# An antibody Fv against an anti-sigma factor antagonist

The starting design was an antibody Fv that sat over a short loop between two strands of its target, an anti-sigma factor antagonist.

Target: MSVNTQVSADGQKLTISIKGRFDFAKHQAFRDSFGQVDNQRLNAIVVDLKEVTYLDSSALGMLLLLRDHAGGDDSDVRLVNSSSDVRKILAISNFDKLFDIS

Starting Fv: VH: QVQLVQSGAEVKKPGASVKVSCKASGYTFVSHNINWVRQAPGQGLEWMGWIRPLNGGTDYAQKVQGRVTMTADTSTSTAYMDLRSLRSDDTAVYYCARINVNKGRLSEGVWGQGTTVTVSS VL: DIVMTQTPLSLSVTPGQPASISCKSSQSLNEPFKGVQLYWYLQKPGQPPQLLIYEVSNRYSGVPDRFSGSGSGTDFTLKISRVEAEDVGIYYCMQNEFAPPTFGQGTKVEIK

The two are predicted to dock like this:
């Protein structure tokens, strides 16, 4: 699947893994990954960008929506494994001020 | 500041039930699952299950499936573990705990003080 | 269930000497990012477990720097560079990556 989820053994940490283009075509799958009742209010969220080949402004908006869902300034949302190209987009957008990026 | 305070020791006969409480303070109760872990005398730690206070979701260890019910009361920020059909090998200290801790977050791994449950005839 | 196997089960150490405890999982603790959900606890007599290390190598708040964790895949290690009297107790590793959470059987550390 192009958007996959995994939850830690204690049910507390959600990992969302995205494969391929991270653009508006993935909007519903991405919303579903954190919008289900079982995943609501999980405060530790990891977005794994290892297999992301392309990321656009729609994807940036979806990440902001995820951050708001996770508690805004109180959120613990990490963006991990981004390529150099994706990392540059995130940096230009000042996402390092809003997310823990590694 | 985050605390989990448990109810007092219990002595029970085989076949009875026990309900242990775990009162949470210092954080947003519905945001974190409460895990239950027990430890028989001289033995290691055994995970029993967790309760998600937000929606009542649970996951139970197979060994106690069918005998345990975990609940949460959001109005009092209190989690409960109800173990039925007690046997002598249920004698243990029962802990409630928040387990998950993440780097770079204000996140606390907190254990209650433990509740001793003794099952004897 | 993932079995966590600790070695040794008991360790007697002269004060000031190093100690090392191994924890091996029955399956690789894979994850999509750095920081496998592998924890180390110390339990002193009559007390609940206290967290020492989370995500393999991160010291929890207030834990002295003589404690360090390392490892990956199936093999994890807790090291105490210089054992002190207050370090006596039973050490447990725990994995929180794949349901259900599971603990090692414990390693009792004593002072000679």
């Amino acid at each position: 699947m192009s958007v996959n989820t995994q939850v830690s053994a204690d049910g507390q940490k959600l990992t969302i893994s995205i494969k391929g283009r991270f653009d508006f075509a993935k909007h519903q799958a991405f919303r579903d990954s954190f919008g289900q009742v079982d995943n609501q209010r999980l405060n530790a969220i990891v977005v794994d960008l290892k297999e992301v080949t392309y990321l656009d402004s729609s994807a940036l908006g979806m990440l902001l929506l995820l951050r708001d869902h996770a508690g805004g300034d109180d959120s613990d949302v990490r963006l991990v494994n981004s390529s150099s190209d994706v990392r540059k987009i995130l940096a230009i957008s000042n996402f390092d001020k809003l997310f823990d990026i590694s | 500041q985050v605390q989990l305070v448990q109810s007092g020791a219990e002595v029970k006969k085989p076949g009875a039930s026990v309900k242990v409480s775990c009162k949470a303070s210092g954080y947003t109760f519905v945001s974190h699952n409460i895990n239950w872990v027990r430890q028989a005398p001289g033995q290691g730690l055994e995970w029993m299950g967790w309760i998600r206070p937000l929606n009542g979701g649970t996951d139970y260890a197979q060994k106690v499936q069918g005998r345990v019910t975990m609940t949460a009361d959001t109005s009092t920020s209190t989690a409960y573990m109800d173990l039925r059909s007690l046997r002598s090998d249920d004698t243990a200290v029962y802990y409630c705990a928040r387990i998950n801790v993440n780097k770079g977050r204000l996140s606390e791994g907190v254990w209650g003080q433990g509740t001793t449950v003794t099952v004897s005839s | 269930d993932i079995v966590m196997t600790q070695t040794p089960l008991s360790l007697s150490v002269t004060p000031g000497q190093p100690a090392s405890i191994s924890c091996k999982s029955s399956q690789s603790l894979n994850e999509p990012f750095k920081g496998v959900q592998l924890y180390w606890y110390l339990q002193k007599p009559g007390q609940p477990p206290q967290l020492l290390i989370y995500e393999v190598s991160n010291r929890y708040s207030g834990v002295p720097d003589r404690f360090s964790g390392s490892g990956s895949g199936t093999d994890f290690t807790l090291k105490i560079s210089r054992v002190e009297a207050e370090d006596v107790g039973i050490y447990y590793c725990m994995q929180n990556e794949f349901a259900p959470p599971t603990f090692g059987q414990g390693t009792k550390v004593e002072i000679k």

Binder residues are marked HC (heavy chain) or LC (light chain), target residues are unmarked, and numbering is sequential along each chain. All structures and outcomes came from computation, with nothing measured experimentally.

The loop from A9 to Q12 lay between the chains, hydrogen-bonded by HC S31, HC N33, HC W50, HC R52, HC N100 and LC N96. Around it, HC L54 rested against Q40 and R41, HC R105 reached the stretch from D74 to D76, and LC E55 paired with R78. Each mutant was built on the current lead, initially this design, and compared with it.

## LC G to R at position 35

Mutating G to R at LC position 35 sharply decreased predicted affinity. The glycine, in CDR-L1, had only grazed K13. The mutant could not be placed reliably, so its contacts offered no explanation.

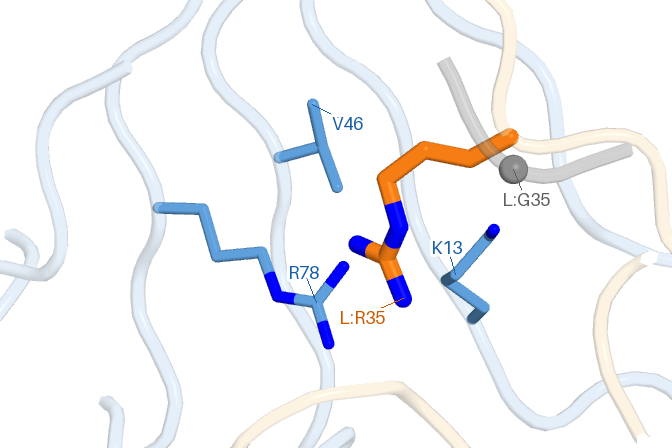
LC G to R at position 35, overlaid on the earlier pose, with the old residue gray, the new orange, and target K13, V46 and R78 blue. In every panel, a dashed line is a polar contact in that particular model; the text follows the consensus of the predictions, so the two can differ.

## HC N to R at position 100 and N to Y at 102

Two CDR-H3 mutations, N to R at HC position 100 and N to Y at 102, together ranked far lower. HC N100 had bonded to D10 through its backbone and leaned on Q12, while HC N102 made only glancing contacts. No dependable pose emerged, and either larger side chain may have crowded the site.

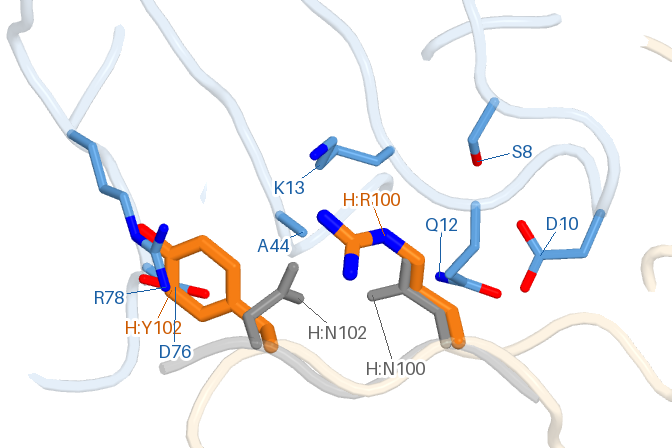
HC N to R at position 100 and N to Y at 102, overlaid on the earlier pose near D10, Q12, D76 and R78.

## HC T to I at position 28 and N to P at 100

The mutant combining T to I at HC position 28 with N to P at 100 was far inferior by the score. HC T28 had merely brushed R41, whereas HC N100 held D10. Proline's constrained backbone was therefore the likelier culprit, although the pose was uncertain and neither mutation was tested alone.

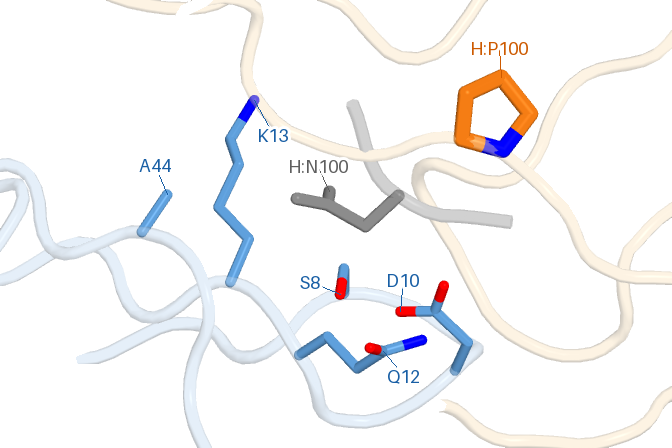
HC N to P at position 100, near D10 and Q12.

## HC L to S at position 54 and LC N to L at 96

Predicted affinity decreased steeply with L to S at HC position 54 plus N to L at LC position 96. HC L54 had covered Q40 and R41, and LC N96, in CDR-L3, had hydrogen-bonded to A9 and D10. Serine offers less packing surface and leucine has no polar group, so either could explain why the model found no convincing pose.

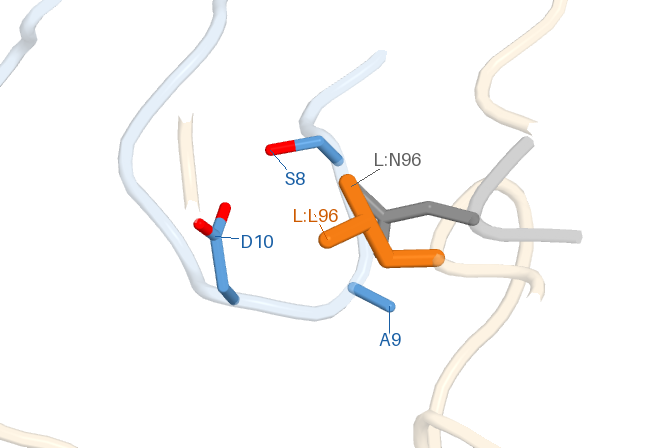
LC N to L at position 96, beside S8, A9 and D10.

## LC F to D at position 33

With F to D at LC position 33, the design ranked higher and became the current lead. The phenylalanine had skimmed T15, V80 and N81, whereas aspartate formed a salt bridge with K50 and a backbone hydrogen bond to N81. LC K34 also paired with D48, and HC R52 bonded to Q40. This charged surface seemed to suit a carboxylate better than a loosely held ring.

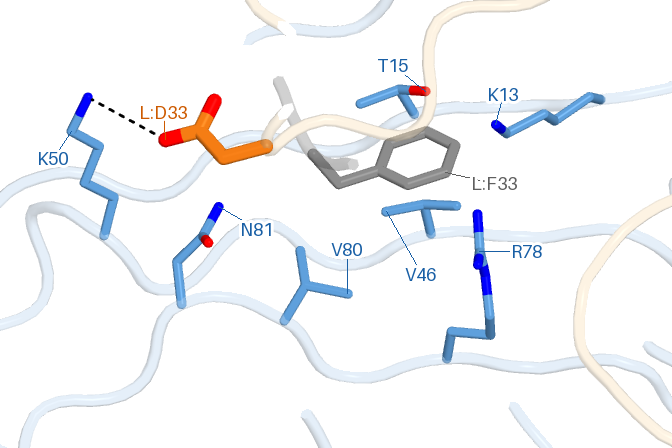
LC F to D at position 33, with T15, K50, V80 and N81.

## LC D to S at position 33 and N to A at 96

Combining D to S at LC position 33 with N to A at 96 gave a mutant that ranked far lower. It had no trustworthy pose. Serine lacked the charge that had paired with K50, and alanine lacked the amide that had held D10, but the two losses could not be separated.

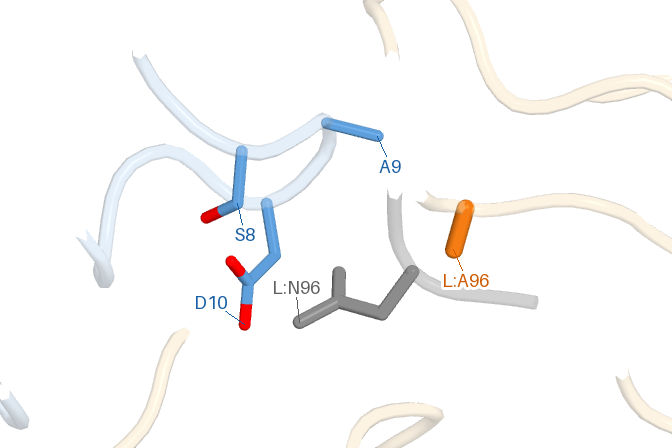
LC N to A at position 96, beside S8, A9 and D10.

## HC G to R at position 104 and LC G to R at 35

Mutating G to R at both HC position 104 and LC position 35 greatly increased predicted affinity, and both were carried forward. HC R104 lay against D76, which the glycine had scarcely reached. LC R35 kept the backbone bond to K13 that its glycine had by then acquired and added a salt bridge to D100, despite pressing against the like-charged R78.

The pose shifted: HC N33 engaged Q12 more closely but released G11, and HC S31 lost its bond to Q12. The same LC mutation had ranked far lower on the starting design, so its effect apparently depended on context, perhaps LC D33, HC R104 or both.

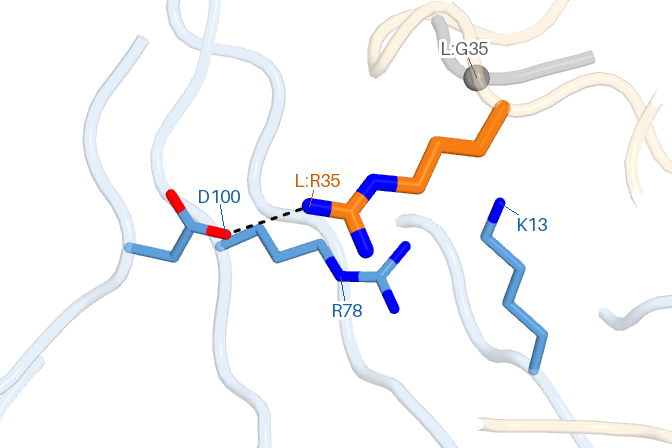
LC G to R at position 35, with K13, R78 and D100.

## LC P to G at position 101

The P to G mutant at LC position 101 was superior by the score and became the current lead. Proline had packed against A9, glycine hardly met it, and HC R105 lost its packing with N43. These losses did not explain the gain, though a more flexible CDR-L3 might have contributed.

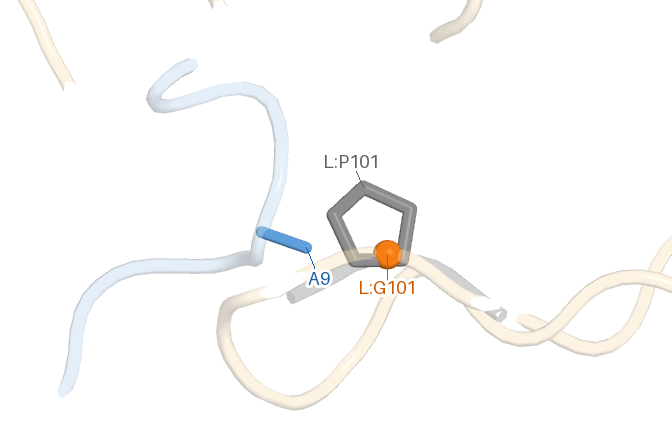
LC P to G at position 101, next to A9.

## HC R to Q at position 52

Changing R to Q at HC position 52 left predicted affinity about the same, and the current lead stood. This CDR-H2 residue exchanged a hydrogen bond to the G11 backbone for bonding and packing with R41, while HC R105 regained N43. The trade appeared even.

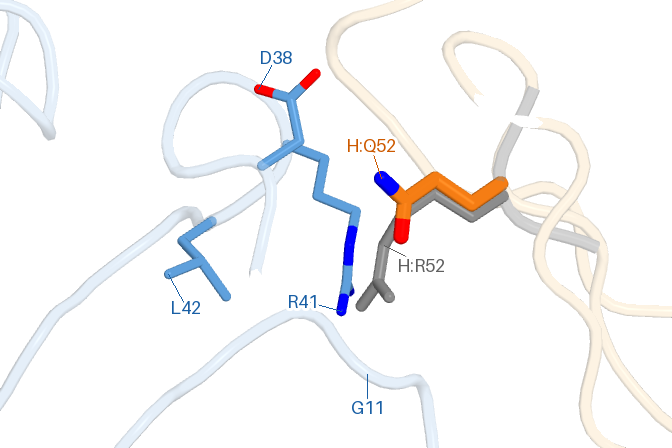
HC R to Q at position 52, with G11, D38, R41 and L42.

## HC V to T at position 30

The V to T mutation at HC position 30 ranked about level and was not kept. Neither residue made a lasting target contact from this spot in CDR-H1.

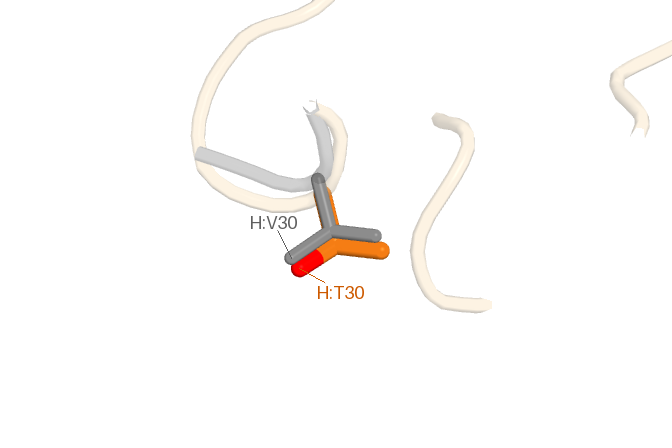
HC V to T at position 30, with no target residue near enough to draw.

## HC N to S at position 55 and R to Y at 104

Together, N to S at HC position 55 and R to Y at 104 ranked lower. Position 55 had no stable contact before or after. HC R104 had bonded to the S75 backbone and packed against D76, whereas tyrosine only grazed D76, R78 and D100. Losing arginine beside this acidic patch was the more plausible cause, though it was not isolated.

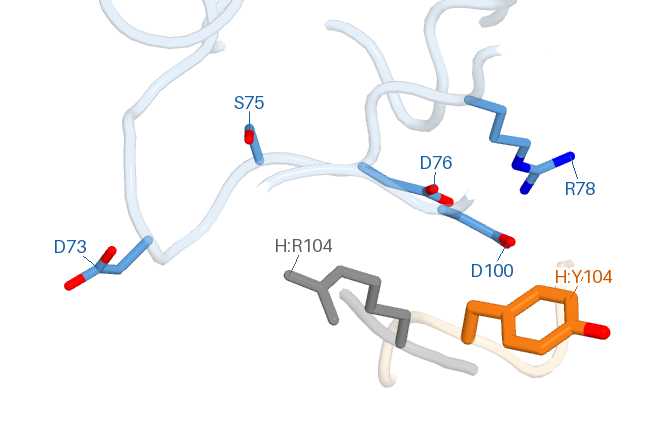
HC R to Y at position 104, with S75, D76, R78 and D100.

## HC N to R at position 55 and LC A to D at 99

Pairing N to R at HC position 55 with A to D at LC position 99 proved far inferior by the score. HC R55 gained a salt bridge to D38, and LC D99 sat more closely against A9. However, the pose moved, breaking the bonds from HC N33 to Q12 and HC W50 to A9. Those central losses probably outweighed the new contacts.

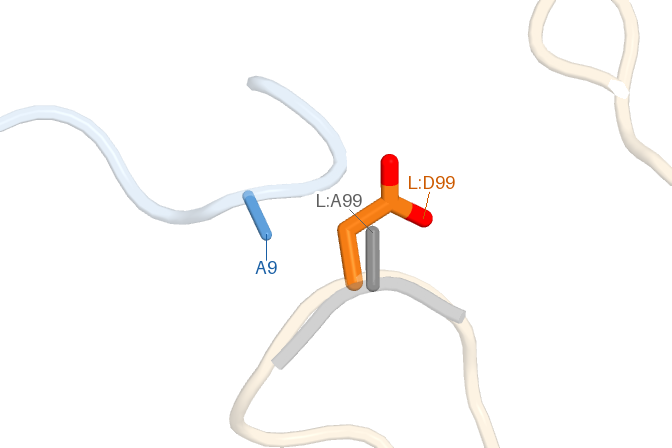
LC A to D at position 99 beside A9, with the old binder overlaid on the new pose.

## LC N to P at position 96

Predicted affinity decreased with N to P at LC position 96. Asparagine's network with A9 and D10 shrank to a backbone bond with D10. LC E97 picked up A9 and K13, but LC R35 lost its bond to K13, and packing at Q6 and T15 disappeared. The rearrangement seemed to replace the amide only partly.

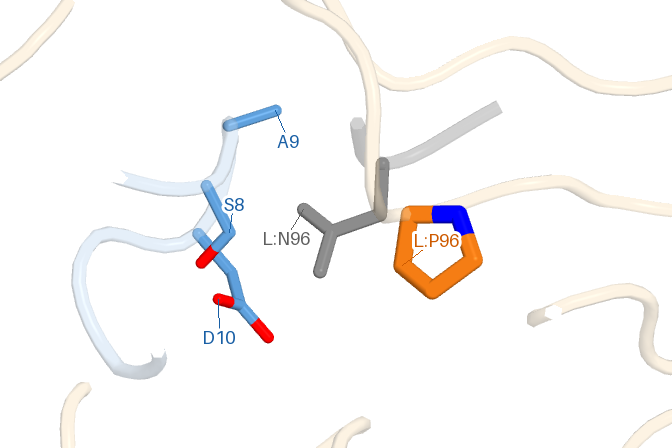
LC N to P at position 96, beside S8, A9 and D10.

## LC R to K at position 35

The R to K mutant at LC position 35 was comparable by the score, so arginine stayed. Lysine kept the backbone bond to K13 but gave up D100 and R78. Either the salt bridge contributed little, or relief from the repulsion with R78 offset its loss.

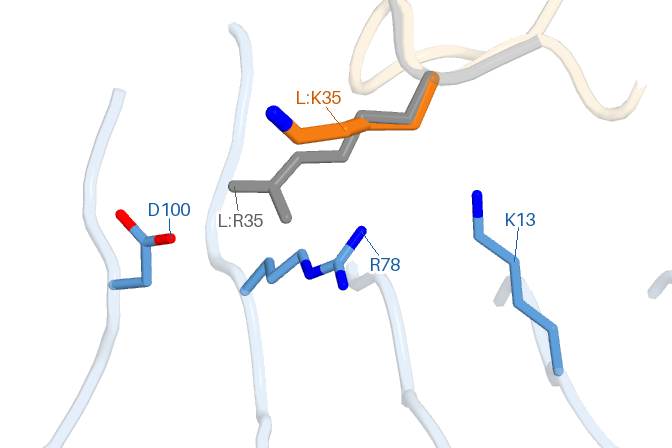
LC R to K at position 35, with K13, R78 and D100.

## HC N to D at position 33

After N to D at HC position 33, the design ranked far lower. This CDR-H1 asparagine had bonded to Q12 and the D10 backbone, and the mutant had no reliable pose. Aspartate keeps the shape but removes a hydrogen-bond donor and brings negative charge near D10, both plausible liabilities.

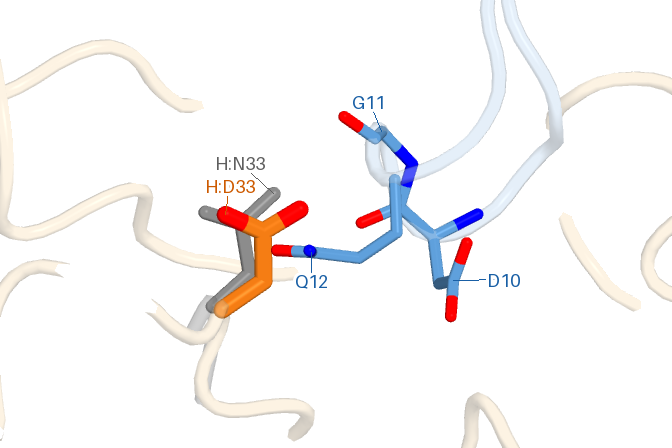
HC N to D at position 33, overlaid on the earlier pose near D10, G11 and Q12.

## LC R to W at position 35

Mutating R to W at LC position 35 greatly decreased predicted affinity. Tryptophan packed against V46, R78 and D100 but lost the D100 salt bridge and the backbone bond to K13. LC E31 also released K13, although LC E97 paired with it and HC R104 with D76. The rigid ring may have disturbed how CDR-L1 sat.

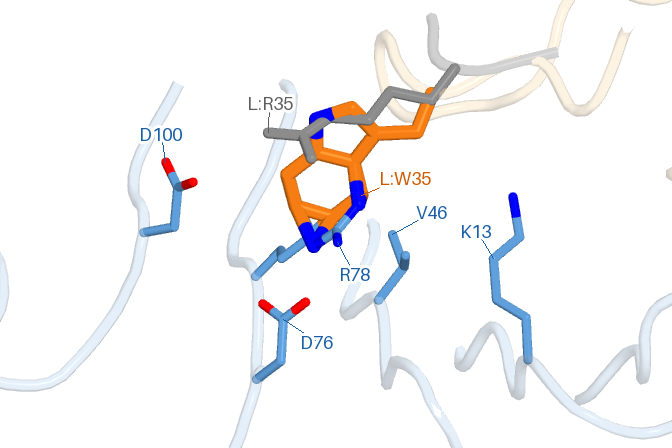
LC R to W at position 35, with K13, V46, R78 and D100.

## LC A to I at position 99

The ranking hardly moved with A to I at LC position 99, which was not retained. Isoleucine met A9 more fully than alanine had, and HC I99 gained contact with D10, without evident benefit.

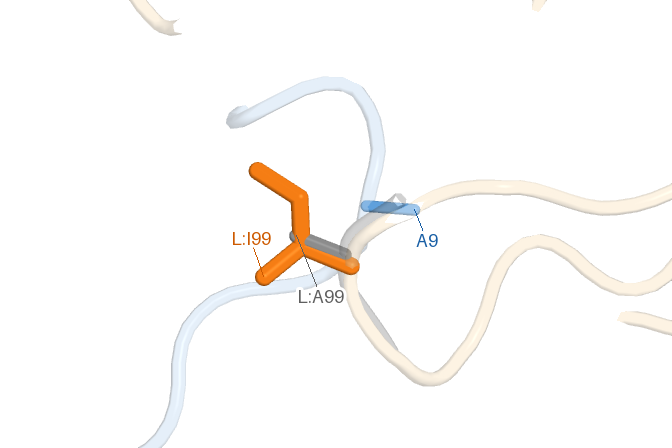
LC A to I at position 99, next to A9.

## LC P to M at position 100

Predicted affinity was essentially unchanged by P to M at LC position 100, and proline stayed. Both residues only brushed A9, and added packing between HC I99 and D10 again made no apparent difference.

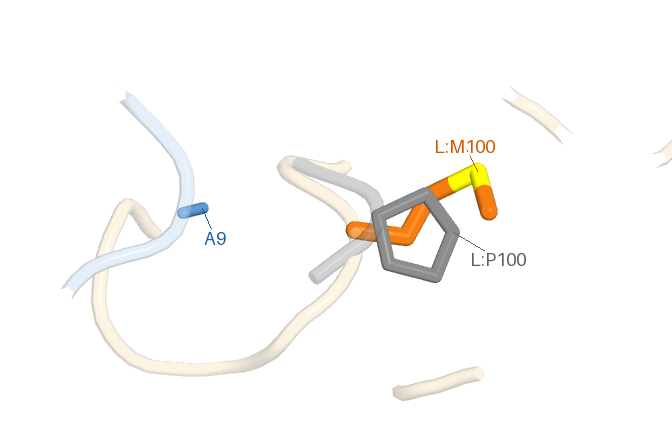
LC P to M at position 100, next to A9.

## The final design and the target's preferences

The best design ranked far higher than the start. It carried G to R at HC position 104, together with F to D at 33, G to R at 35 and P to G at 101 in the LC.

Final Fv: VH: QVQLVQSGAEVKKPGASVKVSCKASGYTFVSHNINWVRQAPGQGLEWMGWIRPLNGGTDYAQKVQGRVTMTADTSTSTAYMDLRSLRSDDTAVYYCARINVNKRRLSEGVWGQGTTVTVSS VL: DIVMTQTPLSLSVTPGQPASISCKSSQSLNEPDKRVQLYWYLQKPGQPPQLLIYEVSNRYSGVPDRFSGSGSGTDFTLKISRVEAEDVGIYYCMQNEFAPGTFGQGTKVEIK

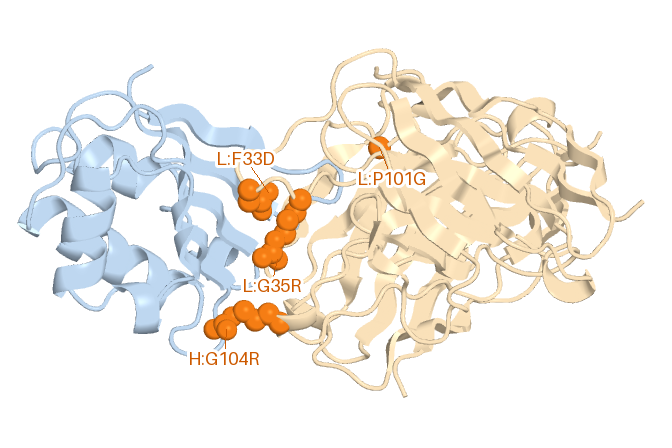
The final complex, with the target pale blue, the binder pale orange and side chains that differ from the start as orange spheres.

Its confidently modelled interface centred on the loop from A9 to Q12, held by HC N33, HC W50, HC N100 and LC N96. The predictions favored keeping these asparagines, compact amides suited to hydrogen bonding, although HC position 100 was changed only in double mutants and HC W50 was never varied.

Around that centre, they favored charged side chains: aspartate at LC position 33, which ended up paired with K13 and R78, and arginine or lysine at LC position 35 in company with HC R104 against D76. Glycine was preferred to proline at LC position 101, while HC positions 30 and 52 and LC positions 99 and 100 tolerated the single mutations tried.

The predictions argued against an acid at HC position 33, a bulky aromatic at LC position 35, replacing the amide at LC position 96, and peripheral contacts gained at the expense of hydrogen bonds to the central loop.